# Reshaping a minibinder against a DNA polymerase beta superfamily protein

The target is a bacterial protein of the DNA polymerase beta superfamily.

Target sequence: DTDIMDFAGWDADKAVYQMSKSNPQVLEWTNSPIIYRPNAHLVALAEKMYNPIPVMHHYRSMAKGNFREYLQGDEVWYKKYLYVIRPIMAAQFTAKFGTPAPVSFSQLRDAVEPAKITAAVDALLEIKMRTGEKKLHPRVPILNEWIEEQLEILETIP

Starting binder: SEEEIAEAGEELMEEMEENPMTPDEADKAMGEFMDAFDEDDEEEELLFQTFDFMIILFAALQNQ

Predicted complex (target, then binder):
């Protein structure tokens, strides 16, 4: 067998397959040219004890904290929108499907992004890609409004 | 760098396993991890891969 991954004594292919049944991100990990390779002990623990409810709560908490800290001013770092929107979408995915959210933002958007913000998110990503730097830009009201709505909704989920 | 992100992420995850944290403490630690590497746009995918796994691991540790 291969040395690519070694989880709890399984060969790499078997371990990857078993993890993918519980964690869709494992399939994305093996297909990426840059791969995070978690410690096998930690992977086994995460797989055995996976629980989508606290996962969703952690994503919600991270989004809320970042929104309060970085996105309240008239000018904001557009990178910080990703640090809020992505966790919100990951929380939505986790709540809806009960399985880990895809790491790919494109796939995450395909799964849960509402049409009303698609153009704003596309524009955000284009500006971020072009500048490539941490620059302040005018906040994007439709995104801030959507974020507030989603955080409120996510807080109602037990 | 990629190695720095992966090493720092693994160190934090091992520390949390050895020294359990409250949910608020875990969220703060994960936020500090994200902030430490948020200027490296070229490694953003790896950063989020690590971050997403941290979220899953911390939730698993809390699932007593």
């Amino acid at each position: 067998d291969t040395d690519i991954m070694d989880f709890a004594g399984w060969d790499a292919d078997k371990a990857v397959y078993q993890m993918s049944k519980s964690n869709p991100q494992v399939l994305e990990w093996t297909n990426s040219p840059i791969i995070y390779r978690p410690n096998a002990h930690l992977v086994a623990l995460a797989e055995k004890m996976y629980n989508p409810i606290p996962v969703m709560h952690h994503y919600r908490s991270m989004a809320k904290g970042n929104f309060r800290e970085y996105l309240q001013g008239d000018e904001v770092w557009y990178k910080k929108y990703l640090y809020v929107i992505r966790p919100i979408m990951a929380a939505q995915f986790t709540a809806k499907f009960g399985t880990p959210a895809p790491v790919s933002f494109s796939q995450l958007r395909d799964a849960v992004e509402p049409a009303k913000i698609t153009a704003a998110v596309d524009a955000l990503l284009e500006i971020k890609m072009r500048t490539g730097e941490k620059k302040l830009h005018p906040r994007v009201p439709i995104l801030n409004e959507w974020i507030e709505e989603q955080l409120e909704i996510l807080e109602t989920i037990p | 760098s990629e190695e720095e992100i992966a090493e720092a992420g693994e160190e934090l995850m091992e520390e949390m396993e050895e020294n359990p944290m409250t949910p608020d403490e875990a969220d703060k630690a994960m936020g500090e991890f994200m902030d430490a590497f948020d200027e490296d746009d070229e490694e953003e995918e790896l950063l989020f891969q690590t971050f997403d796994f941290m979220i899953i691991l911390f939730a698993a540790l809390q699932n007593q």

All structures and outcomes here are computational predictions, evaluated at the interface, and none has been measured.

## The binder's loop and neighboring helices

The first trial combines the binder mutations D27Y and E39D, and is computed to be strongly unfavorable. In helix 2, D27 hydrogen bonds to target H58 and S61 and rests against M62, while E39, in the loop, forms a salt bridge with target K134. Tyrosine may be too bulky for that polar site, but the variant has no reliable placement to inspect. The starting binder remains the working design, which changes only when a trial improves on it.

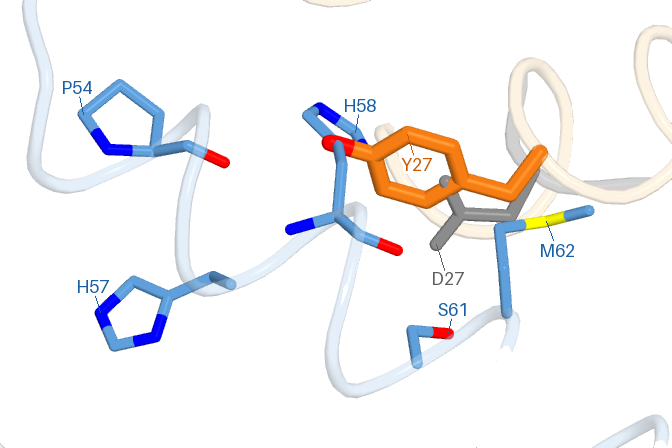
D27Y laid onto the earlier pose near target H58, S61 and M62, with the old side chain gray, the new one orange and target residues blue. Each close-up shows one of several predicted models, with close polar atoms joined by dashes; a bond that most other predictions lack is treated as absent in the text.

E44Y with L47E, both in helix 3, is also computed to be very unfavorable. Tyrosine removes the charge that pairs E44 with target K128, and glutamate adds one where L47 grazes target Y83. Either could be costly, and the prediction settles on no clear arrangement.

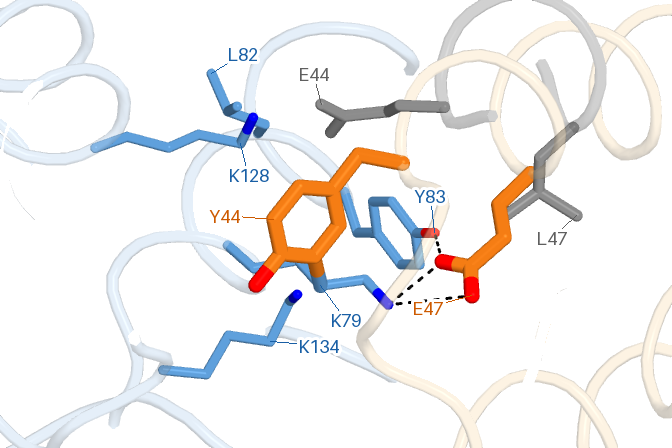
E44Y and L47E with target K79, Y83 and K128.

Pairing D38F with F48Y gives a strongly unfavorable computed result. D38 has a backbone hydrogen bond to target K79, a salt bridge to K80 and contact with Y83, while F48 lies against target Y83 and R86. The mutations remove a charge and add a hydroxyl, but the uncertain structure cannot show which matters.

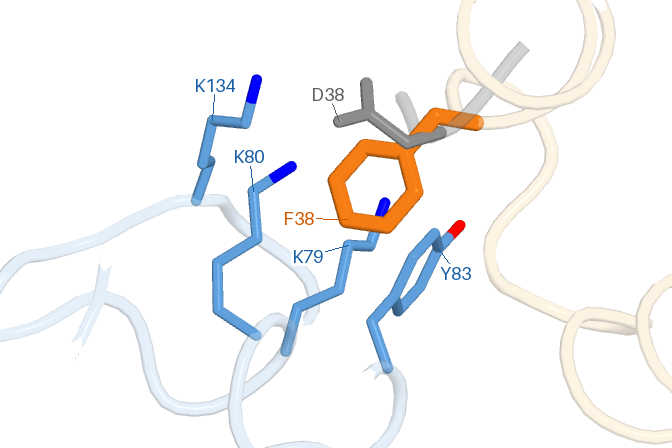
D38F laid onto the earlier pose beside target K79, K80 and Y83.

E39D together with F48W is computed to be favorable. The shorter D39 keeps the salt bridge to target K134. W48 holds on to target Y83 and R86 and also reaches P87, so the broader ring plausibly fills this site better, although its effect is not isolated. Both mutations enter the working design. Since E39D is tolerated here, D27Y looks the likelier problem in the first trial.

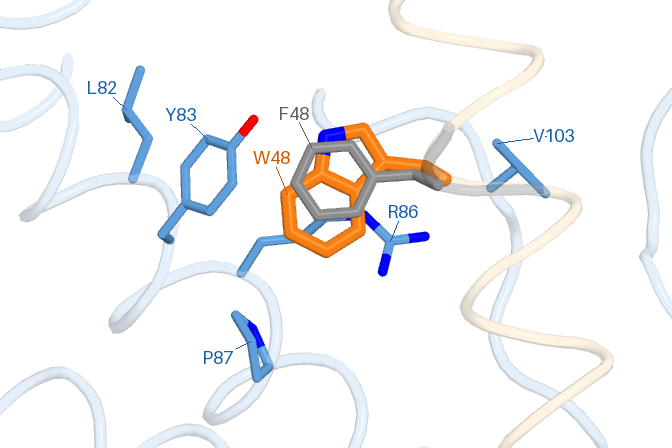
F48W among target L82, Y83, R86 and P87.

## Around target H58, R86 and H41

For P23Y with Q62H, the computed outcome is highly unfavorable. In helix 2, Y23 leans on target H58, which the proline only brushed. Near the end of helix 3, however, H62 loses the glutamine's hydrogen bond to that same histidine, and binder N63 loses its bond to the backbone of target M49. The added packing apparently does not compensate.

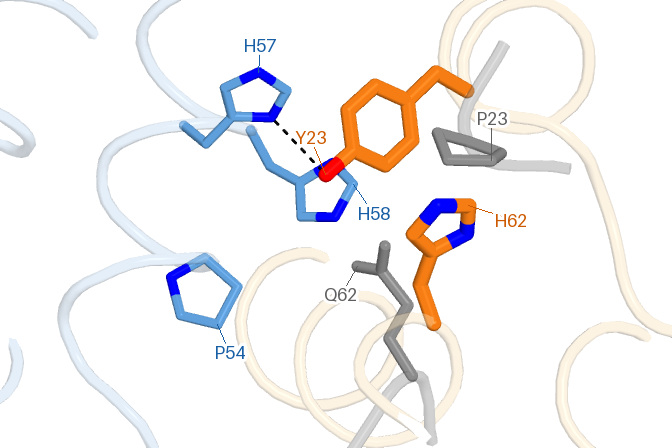
P23Y and Q62H around target P54, H57 and H58.

Next, E14D with D52E is computed to be strongly unfavorable. E14, in helix 1, has no lasting contact with the target, whereas D52, in helix 3, hydrogen bonds to target Y59 and pairs with R86. Glutamate keeps the charge, but its extra carbon may misplace it. The variant's position is too uncertain to confirm this.

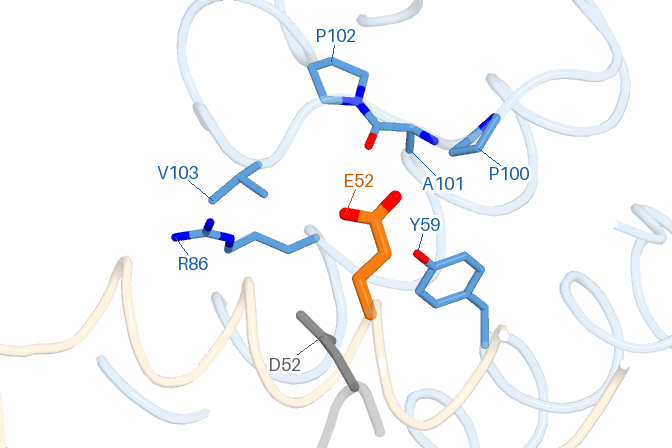
D52E beside target Y59, R86 and V103.

The combination of E17Y and D38E is computed to be favorable. In helix 1, Y17 trades a hydrogen bond to target H41 for packing across H41, L42 and L45, a largely hydrophobic surface that should suit a ring. E38 retains the aspartate's contacts and extends to a salt bridge with target K134. Binder I5, A6 and E10 also gain contacts. Either mutation could be responsible, and both are carried forward.

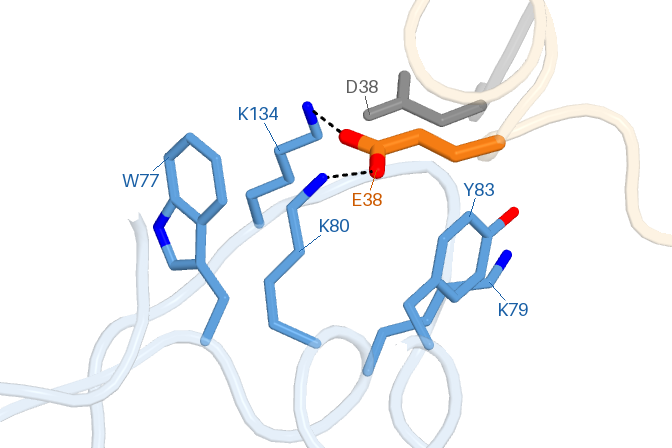
D38E with target K79, K80, Y83 and K134.

D39S with F51K proves very unfavorable in the computation, and the binder finds no dependable position. By now D39 only skims target K79 and K134, while F51, in helix 3, sits against target Y59 and M62. Putting a charge on that hydrophobic patch is the more likely cause.

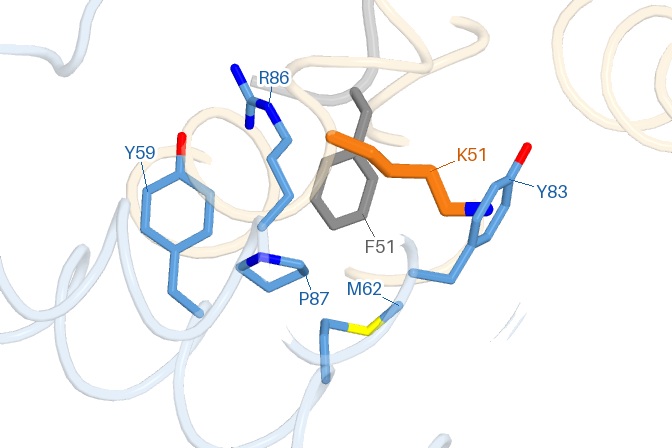
F51K laid onto the earlier pose near target Y59, M62 and R86.

Two methionines, D52M and L57M, are computed to be strongly unfavorable, and the binder shifts on the target. M52 touches target Y59, A101, P102 and V103 but gives up the aspartate's hydrogen bond and salt bridge. M57 adds target A46 to its contact with L42. Extra hydrophobic contact seems a poor substitute for the polar pairing at 52.

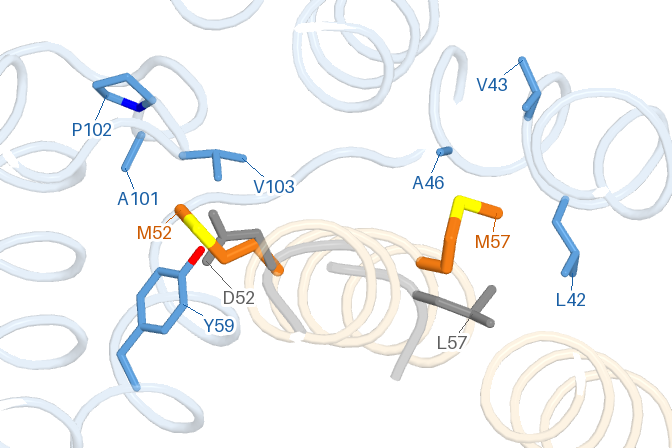
D52M and L57M with target L42, A46, Y59 and V103.

## Helix 1 and the loop

E10N with E14Q is computed to be about neutral, so the working design stays. N10 exchanges packing against target P38 for a hydrogen bond to target N39, and Q14, like the glutamate, makes only glancing contact. Neither charge appears essential.

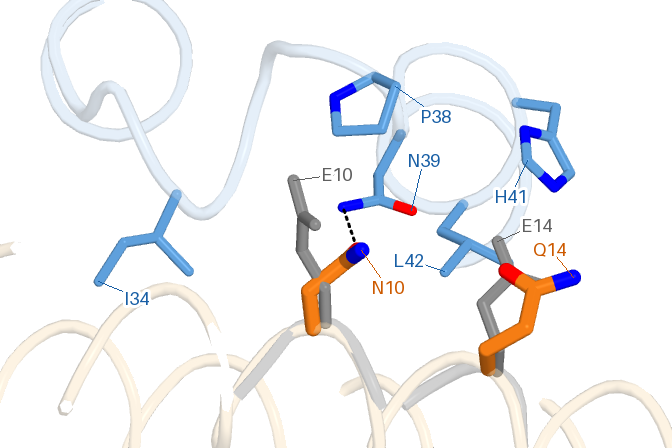
E10N and E14Q near target P38, N39 and H41.

With E10T and E38F, the computed result is essentially unchanged, and neither is kept. T10 also hydrogen bonds to target N39. F38 loses the salt bridges but keeps the backbone bond to target K79 and lies against W77, K79, K80 and Y83. Packing may stand in for charge here, which casts suspicion on F48Y in the third trial, though the surrounding sequence differed.

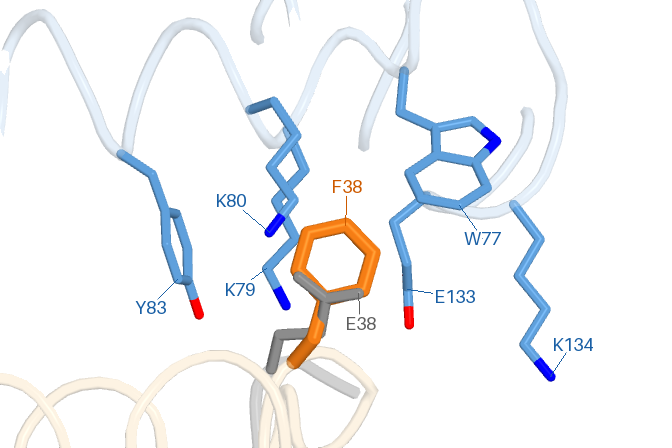
E38F among target W77, K79, K80 and Y83.

## The hydrophobic face of helix 3

M13R plus A60I is computed to be highly unfavorable. M13, in helix 1, lightly touches target I34, N39 and L42, and A60 nestles against target M49. A new charge at one site or a branched side chain at the other could disturb the fit, but no trustworthy structure emerges to separate them.

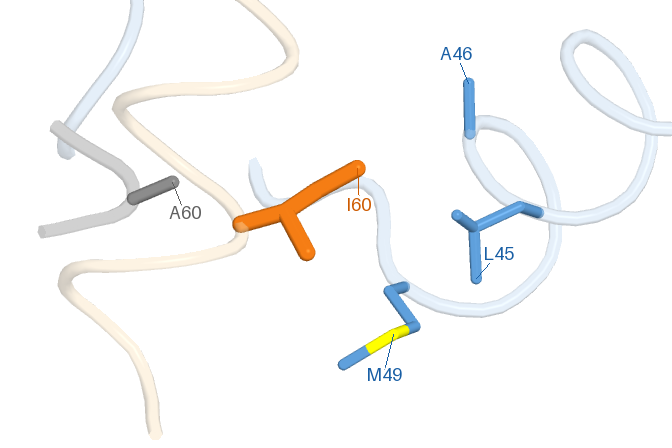
A60I beside target L45, A46 and M49.

The computed effect of E14S with I55E is unfavorable. S14 remains at the margin of the interface. Binder I55 packs against target V55, H58 and Y59, and the glutamate gains a hydrogen bond to H58 while losing V55. A carboxylate is probably ill suited to this hydrophobic spot, even with a bonding partner.

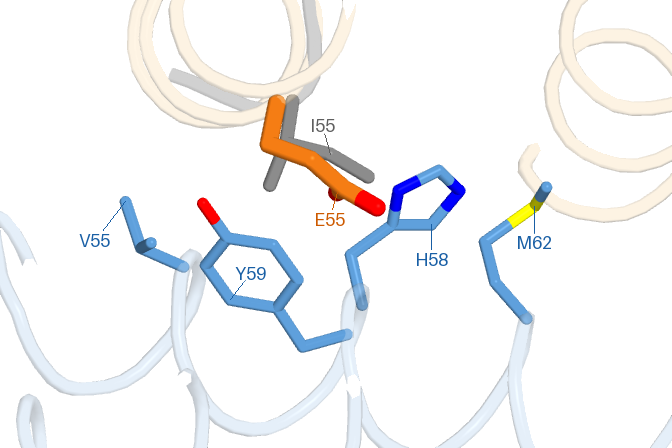
I55E with target V55, H58 and Y59.

A60I returns alongside Q64H, and the pair is computed to be strongly unfavorable. I60 still meets target M49, but the terminal H64 loses the glutamine's contact with target L45, as does binder L61. Isoleucine may be propping the helix end away from the surface, which would fit both trials containing it.

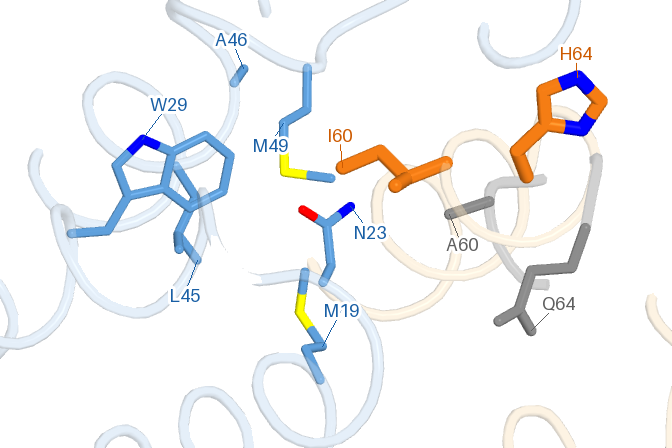
A60I and Q64H near target L45, A46 and M49.

## Helices 2 and 3

E14G with G31P is computed to be very unfavorable, leaving the binder's placement unresolved. Both positions make only faint contact, E14 near target H41 and G31 near target M62, so lost contacts explain little. Glycine loosens helices and proline breaks their backbone hydrogen bonding, so the binder's own fold may suffer.

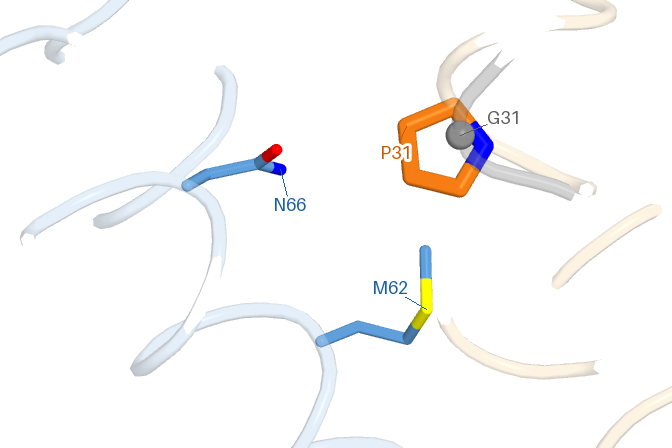
G31P laid onto the earlier pose near target M62 and N66.

Combining D52E with L57W produces a strongly unfavorable computed outcome. E52 touches target Y59, but its hydrogen bond and the salt bridge to target R86 are gone, supporting the idea that length matters here. W57 still contacts target L42, while binder Y17 loses H41 and L42, perhaps displaced by the large ring.

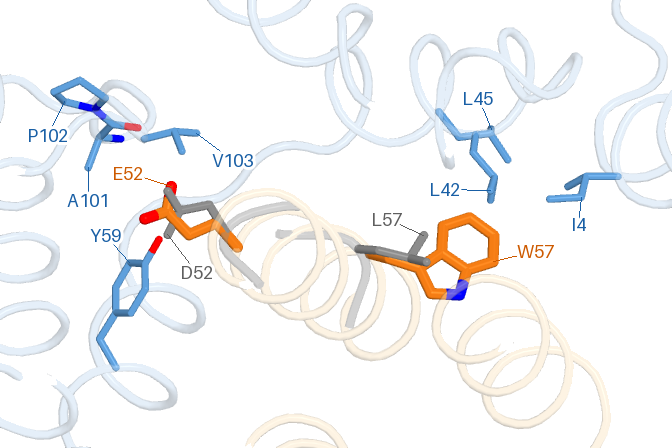
D52E and L57W with target L42, L45, Y59 and V103.

L46M and I55N together are computed to be highly unfavorable. Position 46 moves its contact from target I34 to I35 and Y36. N55 hydrogen bonds to target H58 and the backbone of V55 but stops packing against Y59. As with glutamate, polar bonds at 55 seem not to replace the isoleucine's hydrophobic fit.

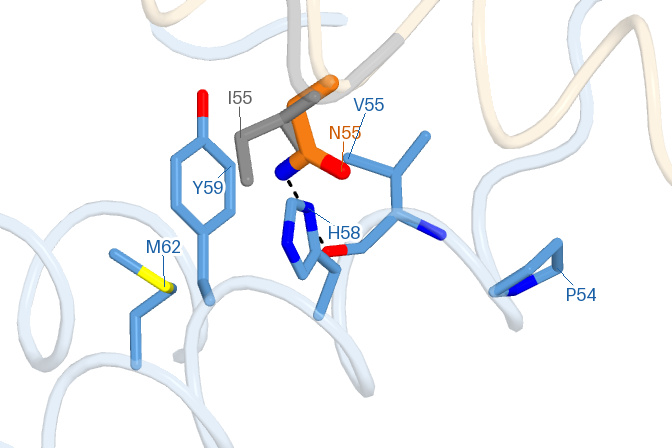
I55N among target V55, H58 and Y59.

D35N with N63S is computed to be favorable, and both mutations join the working design. In helix 2, N35 keeps the hydrogen bond to target Y70 and replaces the salt bridge to K80 with a hydrogen bond. S63 only brushes target M49, N51 and P54. Elsewhere, binder E10 gains hydrogen bonds to target N39, while E38 loses contact with target Y83. These modest changes do not clearly explain the gain.

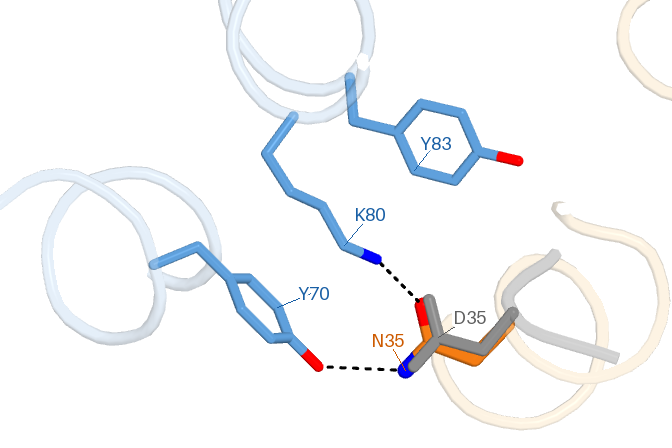
D35N with target Y70, K80 and Y83.

## What this target wants

The best design overall carries E17Y, D35N, D38E, E39D, F48W and N63S. It is computed to be far more favorable than the start, with a confidently predicted interface.

Final binder: SEEEIAEAGEELMEEMYENPMTPDEADKAMGEFMNAFEDDDEEEELLWQTFDFMIILFAALQSQ

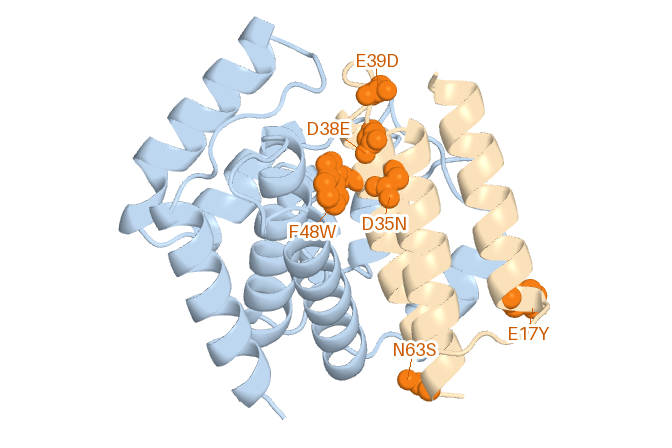
The final complex, with the target pale blue, the binder pale orange and side chains that differ from the start as orange spheres.

Mutations came in pairs, so preferences at single positions are inferences. The predictions favor a hydrophobic helix 3, with tryptophan at 48 against target Y83, R86 and P87, phenylalanine at 51 against Y59 and M62, and isoleucine at 55 against V55, H58 and Y59. Binder F53, I56 and L57 extend this face, and a small alanine suits 60. Within it, position 52 appears to need aspartate specifically, to engage target Y59 and R86.

Around that core, the predictions favor tyrosine at 17 over target L42 and L45, and hydrogen bonding from binder D27, N35 and Q62. Acidic residues at 38, 39, 41 and 44 complement target K79, K80, K128 and K134, although 38 also accepts phenylalanine. Positions 10 and 14 tolerate some neutral polar replacements.

The predictions argue against polar or charged residues at 51 and 55, longer side chains at 52, added bulk at 27, 57 and 60, and helix-breaking substitutions.